# Designing a minibinder for a plant C2 domain-containing protein

How can a small protein cover a greasy patch while accommodating the charges on its rim? This site, on a C2 domain-containing protein from flowering plants (Mesangiospermae), poses that problem. A helix and a long loop mix methionine, leucine and isoleucine with glutamates and backbone groups, which need polar partners if they lose contact with water.

Target sequence: MVDRLLGILKVRVLRGVDLAVRDFLRSSDPYVILRMGKQKLKTRVISRSVNPEWNEELTLTVENPSLPIKLEVYDKDTFSFDDPMGKAEFDIRTLFEVVQMNLEGLPDGCVITKLMPNRQNCLAEESVIRLENGSVLQDMFLRLRKVECGEIELQLKWMNIPNGRSASLQDYL

Starting 72-residue binder: MKKKYYIKINKNIIPTIPIAIVYDDNTVTVYARKSWGLYVNFSVKIEDIKKFLKKYKEISEEEFYKILKKIQ

Predicted complex (target, then binder):
Amino acid sequence: MVDRLLGILKVRVLRGVDLAVRDFLRSSDPYVILRMGKQKLKTRVISRSVNPEWNEELTLTVENPSLPIKLEVYDKDTFSFDDPMGKAEFDIRTLFEVVQMNLEGLPDGCVITKLMPNRQNCLAEESVIRLENGSVLQDMFLRLRKVECGEIELQLKWMNIPNGRSASLQDYL
Amino acid sequence: MKKKYYIKINKNIIPTIPIAIVYDDNTVTVYARKSWGLYVNFSVKIEDIKKFLKKYKEISEEEFYKILKKIQ
């Protein structure tokens, strides 16, 4: 039973860009793992590409928006353990704060704020938080770490859940 | 340029309630702050200003700037 479910985060893993080669044939069979707390999700494997286009939506439940989301990329290997192809980390604190502002009546595509790349985050370029059909979305390009190259493009979408009682609004002050 | 001042009708706890300036060309500048976290300040042109304002209440310029000082 979930006492403090705050919402649902839809993470669309759009694509990888210039991912590391881990295959004998100058390619890789990449897939993505997302972790948030005890939740672990993964995409399908895309065969023989370093520019995979997953366009796959993974769904996280959010009880604690302060927990980081960890992203790892692996090369599927038939005969041994899968090889790491880099990792990144991000959080959803800013996205969640925008959700809590309850901004209504604004046109689709309205940019609410932007997060900038810096030494402390994995952003490869500015990350826009915007509105689309009344939903708050965040566009992200992540530079993979612990690997020679590669970026992952994501899109986050927050989904509200009808809230029963008092705890949710009070917990965010 | 003529402008009017608004505050969003919202169930959330102040000061998280957005405020806005609406200009006569239907440009709207929205200001909001979530406690000690995110501060937003953005402008957008609204095609249907009457629909947008259904969720807002007009306030005086004096009251607007009092609130703005708190959230900046």
């Amino acid at each position: 039973m979930v006492d403090r479910l705050l919402g649902i985060l839809k993470v669309r893993v759009l694509r990888g860009v210039d991912l590391a080669v881990r295959d004998f044939l100058r390619s890789s069979d990449p897939y993505v793992i997302l972790r948030m707390g005890k939740q672990k999700l993964k995409t399908r494997v895309i065969s023989r590409s370093v520019n995979p286009e997953w366009n796959e939506e993974l769904t996280l439940t959010v009880e604690n928006p302060s927990l980081p989301i960890k992203l790892e990329v692996y090369d599927k290997d038939t005969f041994s353990f899968d090889d790491p192809m880099g990792k990144a980390e991000f959080d959803i604190r800013t996205l969640f704060e925008v959700v809590q502002m309850n901004l209504e009546g604004l046109p689709d595509g309205c940019v609410i704020t932007k997060l900038m790349p810096n030494r402390q985050n994995c952003l490869a370029e500015e990350s826009v938080i915007r509105l689309e059909n009344g939903s708050v979305l965040q566009d992200m390009f992540l530079r993979l770490r612990k690997v020679e190259c590669g970026e992952i493009e994501l899109q986050l979408k927050w989904m509200n859940i009808p809230n029963g009682r008092s705890a949710s609004l009070q917990d965010y002050l | 340029m003529k402008k009017k001042y608004y505050i969003k009708i919202n169930k959330n706890i102040i000061p998280t309630i957005p405020i806005a300036i609406v200009y006569d060309d239907n440009t709207v500048t929205v200001y909001a702050r979530k406690s000690w976290g995110l501060y937003v300040n953005f402008s957008v042109k609204i095609e249907d200003i009457k629909k947008f304002l259904k969720k807002y209440k007009e306030i005086s310029e004096e009251e607007f700037y009092k609130i703005l000082k708190k959230i900046q």

The starting binder laid a strand carrying L38, V40, F42 and V44 across the site. A script chose the substitutions, and each mutant was built on the running best and compared with it. All structures and binding effects here are a prediction model's informed guesses, not measurements.

## K34T+V44T+K54R

Binder K34 lay against target E97 and Q100, V44 rested on target P107 and C110, and helix residue K54 had no consistent partner. Together, the substitutions were computed to be favorable, and all were carried forward.

T34 hydrogen-bonded to target E97, T44 kept the valine's contacts, and R54 formed a salt bridge with target E104, while binder K8 lost its own. Binder N12 and I14 also reached the target helix. The new polar pairings may have helped, but no substitution can take the credit alone.

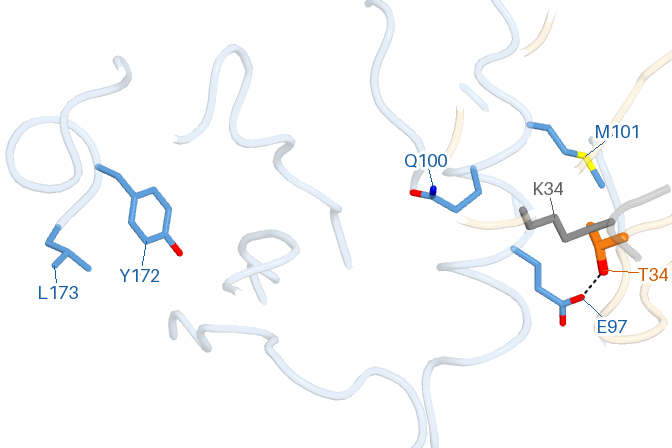
K34T near target E97, Q100 and M101, with the old side chain gray, the new one orange and target residues blue. These views use one predicted model apiece and draw its polar contacts as dashes; some don't hold up in repeat predictions, and the text doesn't count them.

## V40S

On the binder's interface strand, V40 touched target M101, I112 and T113. Serine here was predicted to be harmful.

S40 hydrogen-bonded to the backbone of target I112, but the valine's nonpolar contacts disappeared, as did binder T16's contact with target M101. A hydrogen bond was probably poor compensation for uncovering a hydrophobic surface.

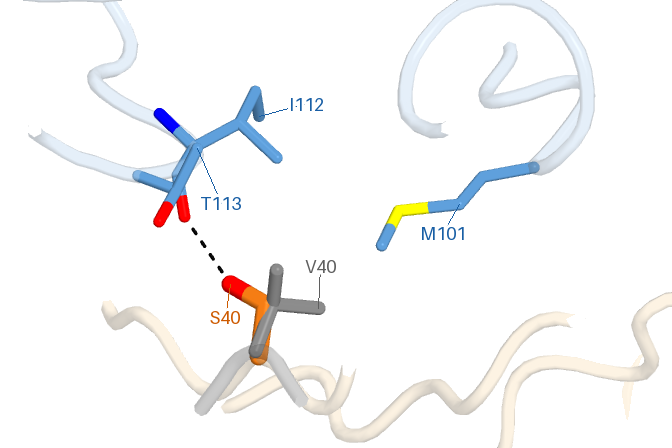
V40S with target M101, I112 and T113.

## T34Y+T44F+K51Q

Binder T34 hydrogen-bonded to target E97, T44 sat against target P107 and C110, and K51 grazed target G105. This combination was computed to be strongly unfavorable.

The model could no longer place the binder reliably. Aromatic rings may have been too large for the threonine sites, although K51Q could also have contributed.

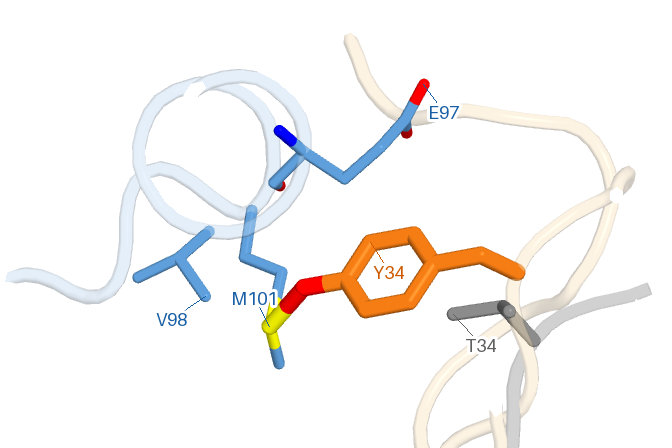
T34Y with target E97, V98 and M101.

## W36S

From a binder loop, W36 spread its ring over target P65, F96 and E97. Shrinking it to serine was predicted to be harmful.

S36 found a hydrogen bond to target E97, but the ring's contacts were gone, and binder K8 and N12 lost hydrogen bonds to the target backbone. This spot seemed to need a broad nonpolar surface, which serine cannot supply.

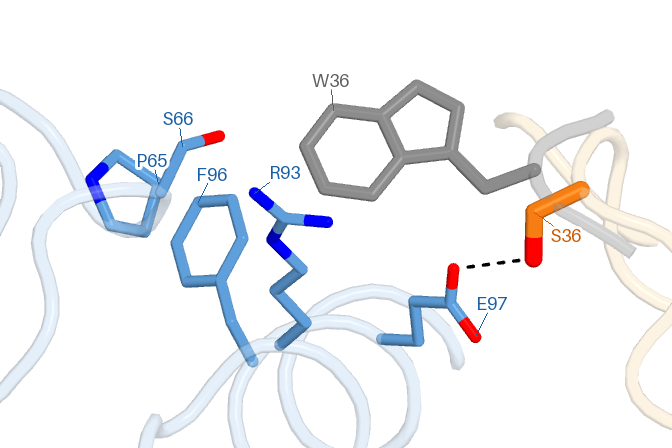
W36S with target P65, R93, F96 and E97.

## N10L+V40E+K51Y

Binder N10 and K51 only brushed target Q100 and G105, respectively, while V40 covered target M101, I112 and T113. The mutant was predicted to be very harmful.

No dependable binding arrangement emerged. Burying glutamate's charge against methionine and isoleucine is a plausible cause, consistent with the serine result at position 40, but the accompanying substitutions leave that unproven.

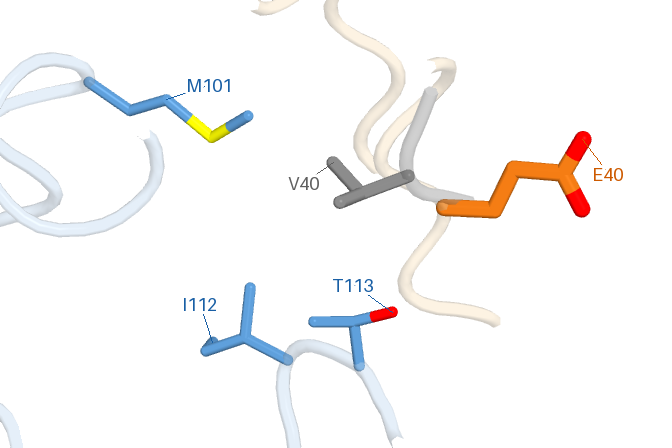
V40E laid onto the earlier design's pose, with target M101, I112 and T113.

## A32L

The methyl group of binder strand residue A32 met target M101. The larger leucine was computed to be unfavorable.

L32 still touched M101, and binder S35 gained hydrogen bonds to target E97. However, binder N12 came away from target Q100, and I14 from target F96. The extra bulk may have nudged the neighboring loop off the target helix.

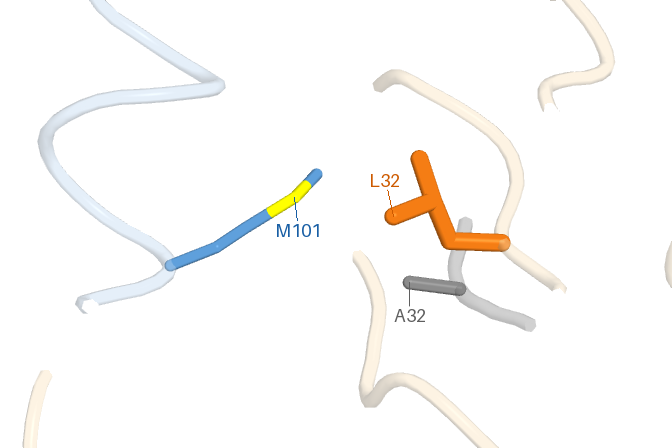
A32L with target M101.

## T34N

Binder T34 leaned on target E97 and hydrogen-bonded to it. Asparagine was predicted to be harmless but no improvement, so threonine stayed.

N34 touched target M101 instead. Binder K8 traded its hydrogen bond to the backbone of target N102 for a salt bridge with E104, and binder N12 released target Q100. The bond from position 34 to E97 was apparently dispensable.

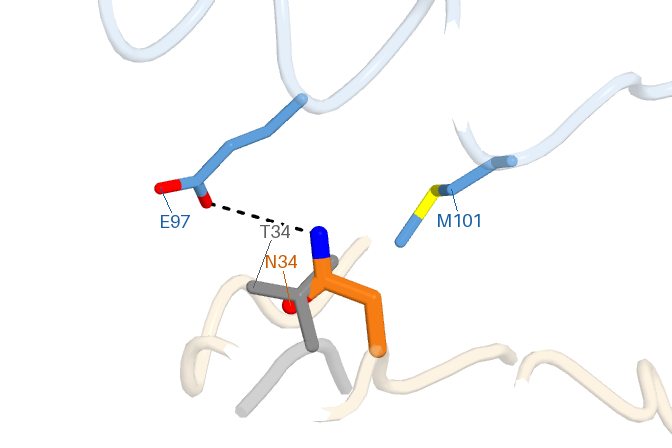
T34N with target E97 and M101.

## A32T+I46L+F52I

Binder A32 touched target M101, I46 touched target L106, and F52 lay over target G105 and L106. Changing them together was computed to be highly unfavorable.

The binder's position became uncertain. Crowding at position 32 would agree with A32L, and reshaping the side chains around target L106 might have loosened the fit, but these effects cannot be separated.

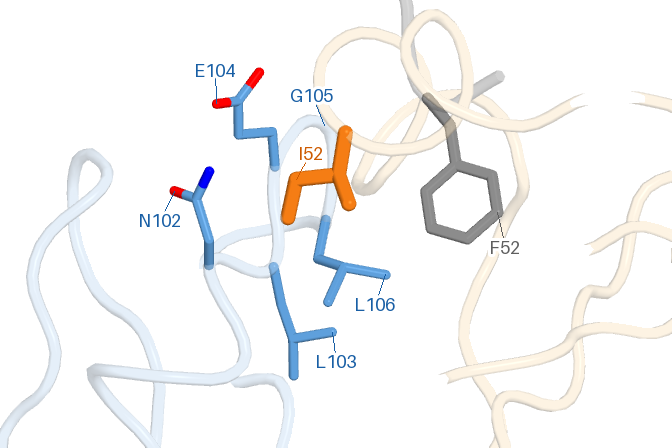
F52I laid onto the earlier design's pose, with the target loop from N102 to L106.

## V30Q

Binder strand residue V30 had no persistent contact with the target. Glutamine in its place was predicted to be severely harmful.

The model found no convincing complex, and lost contacts cannot explain why. Valine suits strands and may have supported the binder's fold or the hydrophobic layer near target L103 and L106, roles a longer polar side chain would fill poorly.

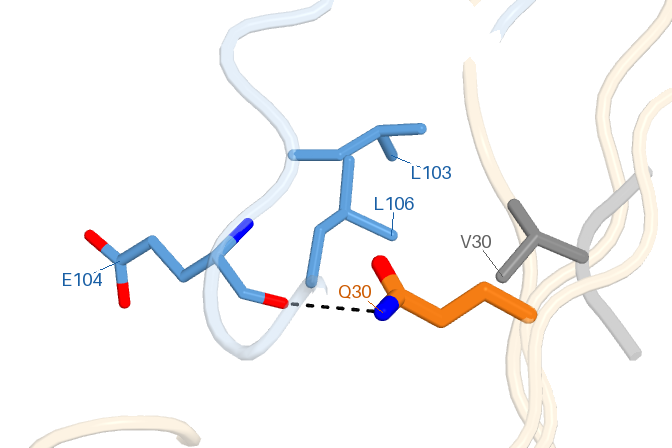
V30Q with target L103, E104 and L106.

## K55R

In a binder loop, K55 formed a salt bridge with target E104. The switch to arginine was computed to be unfavorable.

R55 kept the bridge, but the interface rearranged. Binder K8 and P18 gained contact with target M101, and T16 bonded to target E97, while binder T34 lost its bond to E97 and W36 left target F96. Arginine's larger head may have disturbed the fit despite preserving the charge.

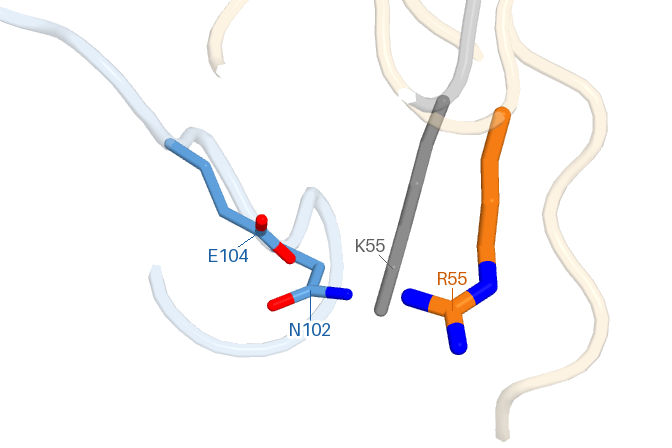
K55R with target N102 and E104.

## T34S

Binder T34, the hydrogen-bond partner of target E97, was trimmed by a methyl group. The predicted effect was neutral, and threonine was retained.

S34 preserved the bond and the contact. Elsewhere, binder K8 and P18 gained target E104 and L103, respectively, while N12 and I14 lost target Q100 and F96. Together with T34N, this suggested that several compact polar residues suit the position.

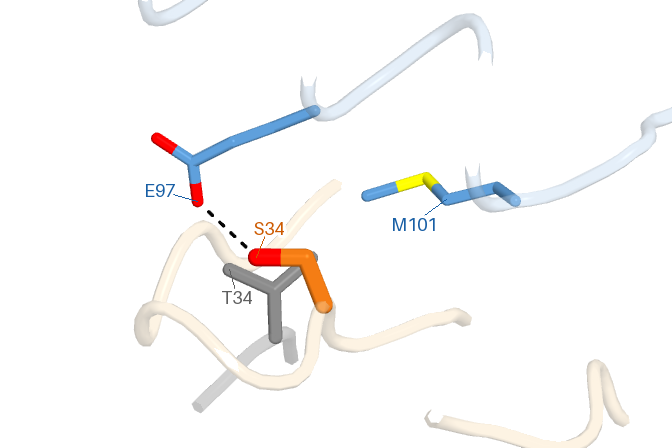
T34S with target E97 and M101.

## V30L+V40Y+F52L

Binder V30 had no regular target partner, V40 met target M101, I112 and T113, and F52 covered target G105 and L106. The set was computed to be strongly unfavorable.

No trustworthy placement remained. All the new side chains were largely hydrophobic, so shape probably mattered as well as greasiness. Tyrosine may have overfilled position 40, though either leucine could have been responsible.

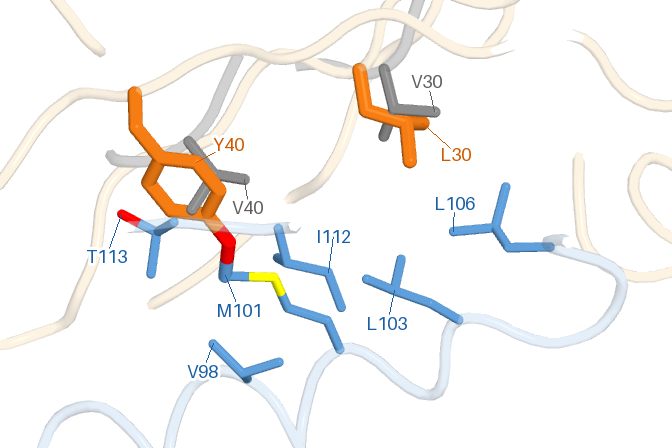
V40Y and V30L with target M101, L103, L106 and I112.

## T16S

On the binder's second strand, T16 pressed against target M101. Serine was predicted to be helpful, and this mutant became the running best.

S16 only skimmed target Q100 and M101. However, binder N10 gained a hydrogen bond to the backbone of M101, and the backbone of binder I14 bonded to Q100, although N12 lost some contact there. Removing a methyl group perhaps let these neighbors settle into better positions.

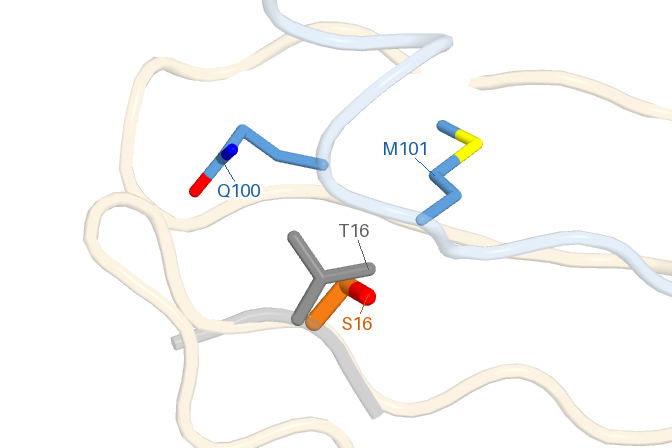
T16S with target Q100 and M101.

## K57T

Binder loop residue K57 made no lasting contact with the target. Threonine was computed to be favorable and was carried forward.

T57 made none either, so the contacts do not explain the gain. An effect on the binder's own loop is possible.

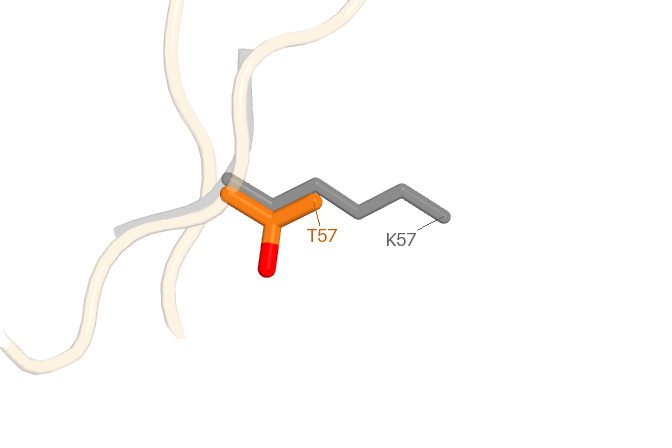
K57T, with no target residue close enough to be drawn.

## K8R

From the binder's first strand, K8 hydrogen-bonded to the backbone of target N102. For arginine, the prediction was markedly harmful.

R8 lay against N102 without that bond. Binder N10 and N12 also lost their bonds to the target backbone, and I13 left target L6. Lysine's compact tip probably fitted a hydrogen-bond network that the broad guanidinium group disrupted.

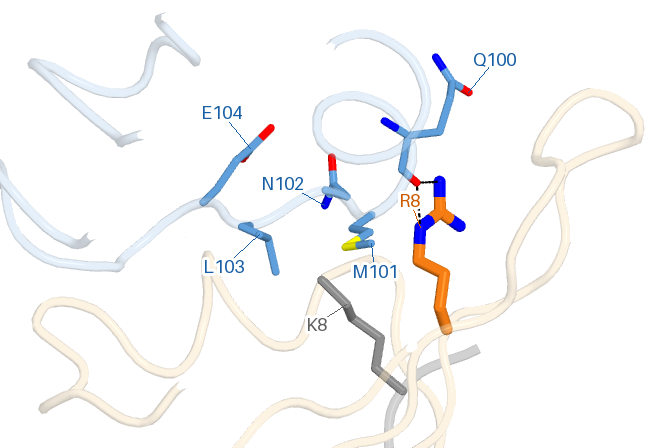
K8R with the target segment from Q100 to E104.

## Y56K

Y56, in a binder loop, had no stable target partner. Replacing it with lysine was computed to be very unfavorable.

K56 came only marginally into contact with target E104. The binder shifted, and its K8, N10 and N12 lost their hydrogen bonds to the target backbone. The tyrosine may have braced the binder internally, a job that a charge near E104 could not replace.

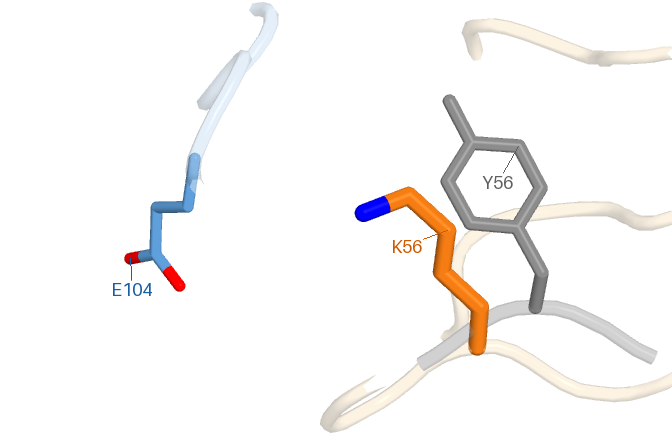
Y56K with target E104.

## P18V

Binder strand residue P18 made only glancing contact with target M101. Valine was predicted to be helpful and joined the running best.

V18 lightly touched target M101 and L103, while binder N10 gained contact with M101 and a hydrogen bond to target N102. Valine favors strands and restores the backbone NH that proline lacks, so the benefit may have come from better positioning of N10.

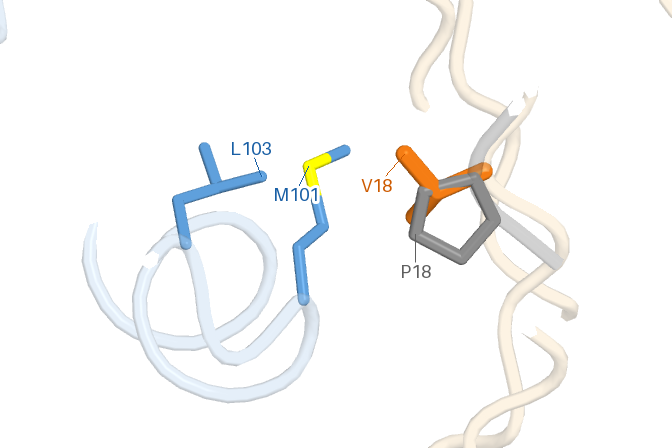
P18V with target M101 and L103.

## K55L

By this stage, binder K55 only brushed target E104. Leucine was predicted to be harmless, with no clear gain, and lysine stayed.

L55 grazed target N102. Binder E47 and D48 formed backbone hydrogen bonds with target G105, while binder N10 lost its bond to N102. These changes may have balanced out, and the charge at position 55 appeared unnecessary in this design.

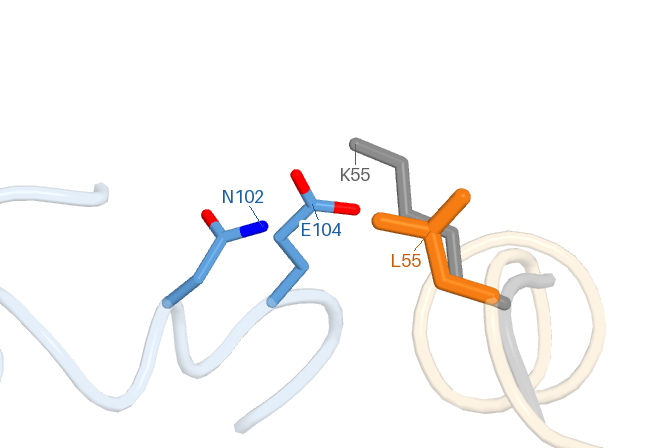
K55L with target N102 and E104.

## What this target wants from a binder

The best design carried T16S+P18V+K34T+V44T+K54R+K57T. It was computed to be far more favorable than the start, with a confidently modelled interface.

Final sequence: MKKKYYIKINKNIIPSIVIAIVYDDNTVTVYARTSWGLYVNFSTKIEDIKKFLRKYTEISEEEFYKILKKIQ

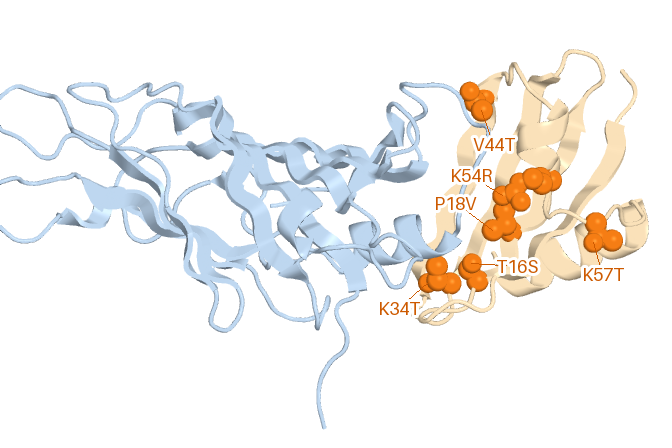
The final complex, with the target pale blue, the binder pale orange and side chains that differ from the start as orange spheres.

The predictions favor a closely fitted hydrophobic center. Binder L38, V40 and F42 covered a target surface including M101, L103, L106 and I112, while I46 and F52 met target L106 and T44 met P107 and C110. Of these, only V40 was changed alone, and it appeared to need nonpolar character. Nearby, the predictions favor a large aromatic at binder position 36 against target F96, and small residues at 16 and 32 beside target M101.

At the rim, they favor well-placed polar groups. Binder K8, N10 and N12 bonded to the target backbone from Q100 to N102, perhaps aided by the strand-friendly V18. Threonine, serine or asparagine served at position 34 near target E97. Binder R54 paired with target E104, although its contribution was never isolated.

The predictions argue against serine in place of V40 or W36, extra bulk at position 32, and arginine in place of K8 or K55. They also favor preserving binder V30 and Y56, where replacement carried a large computed cost even though neither made steady contact with the target.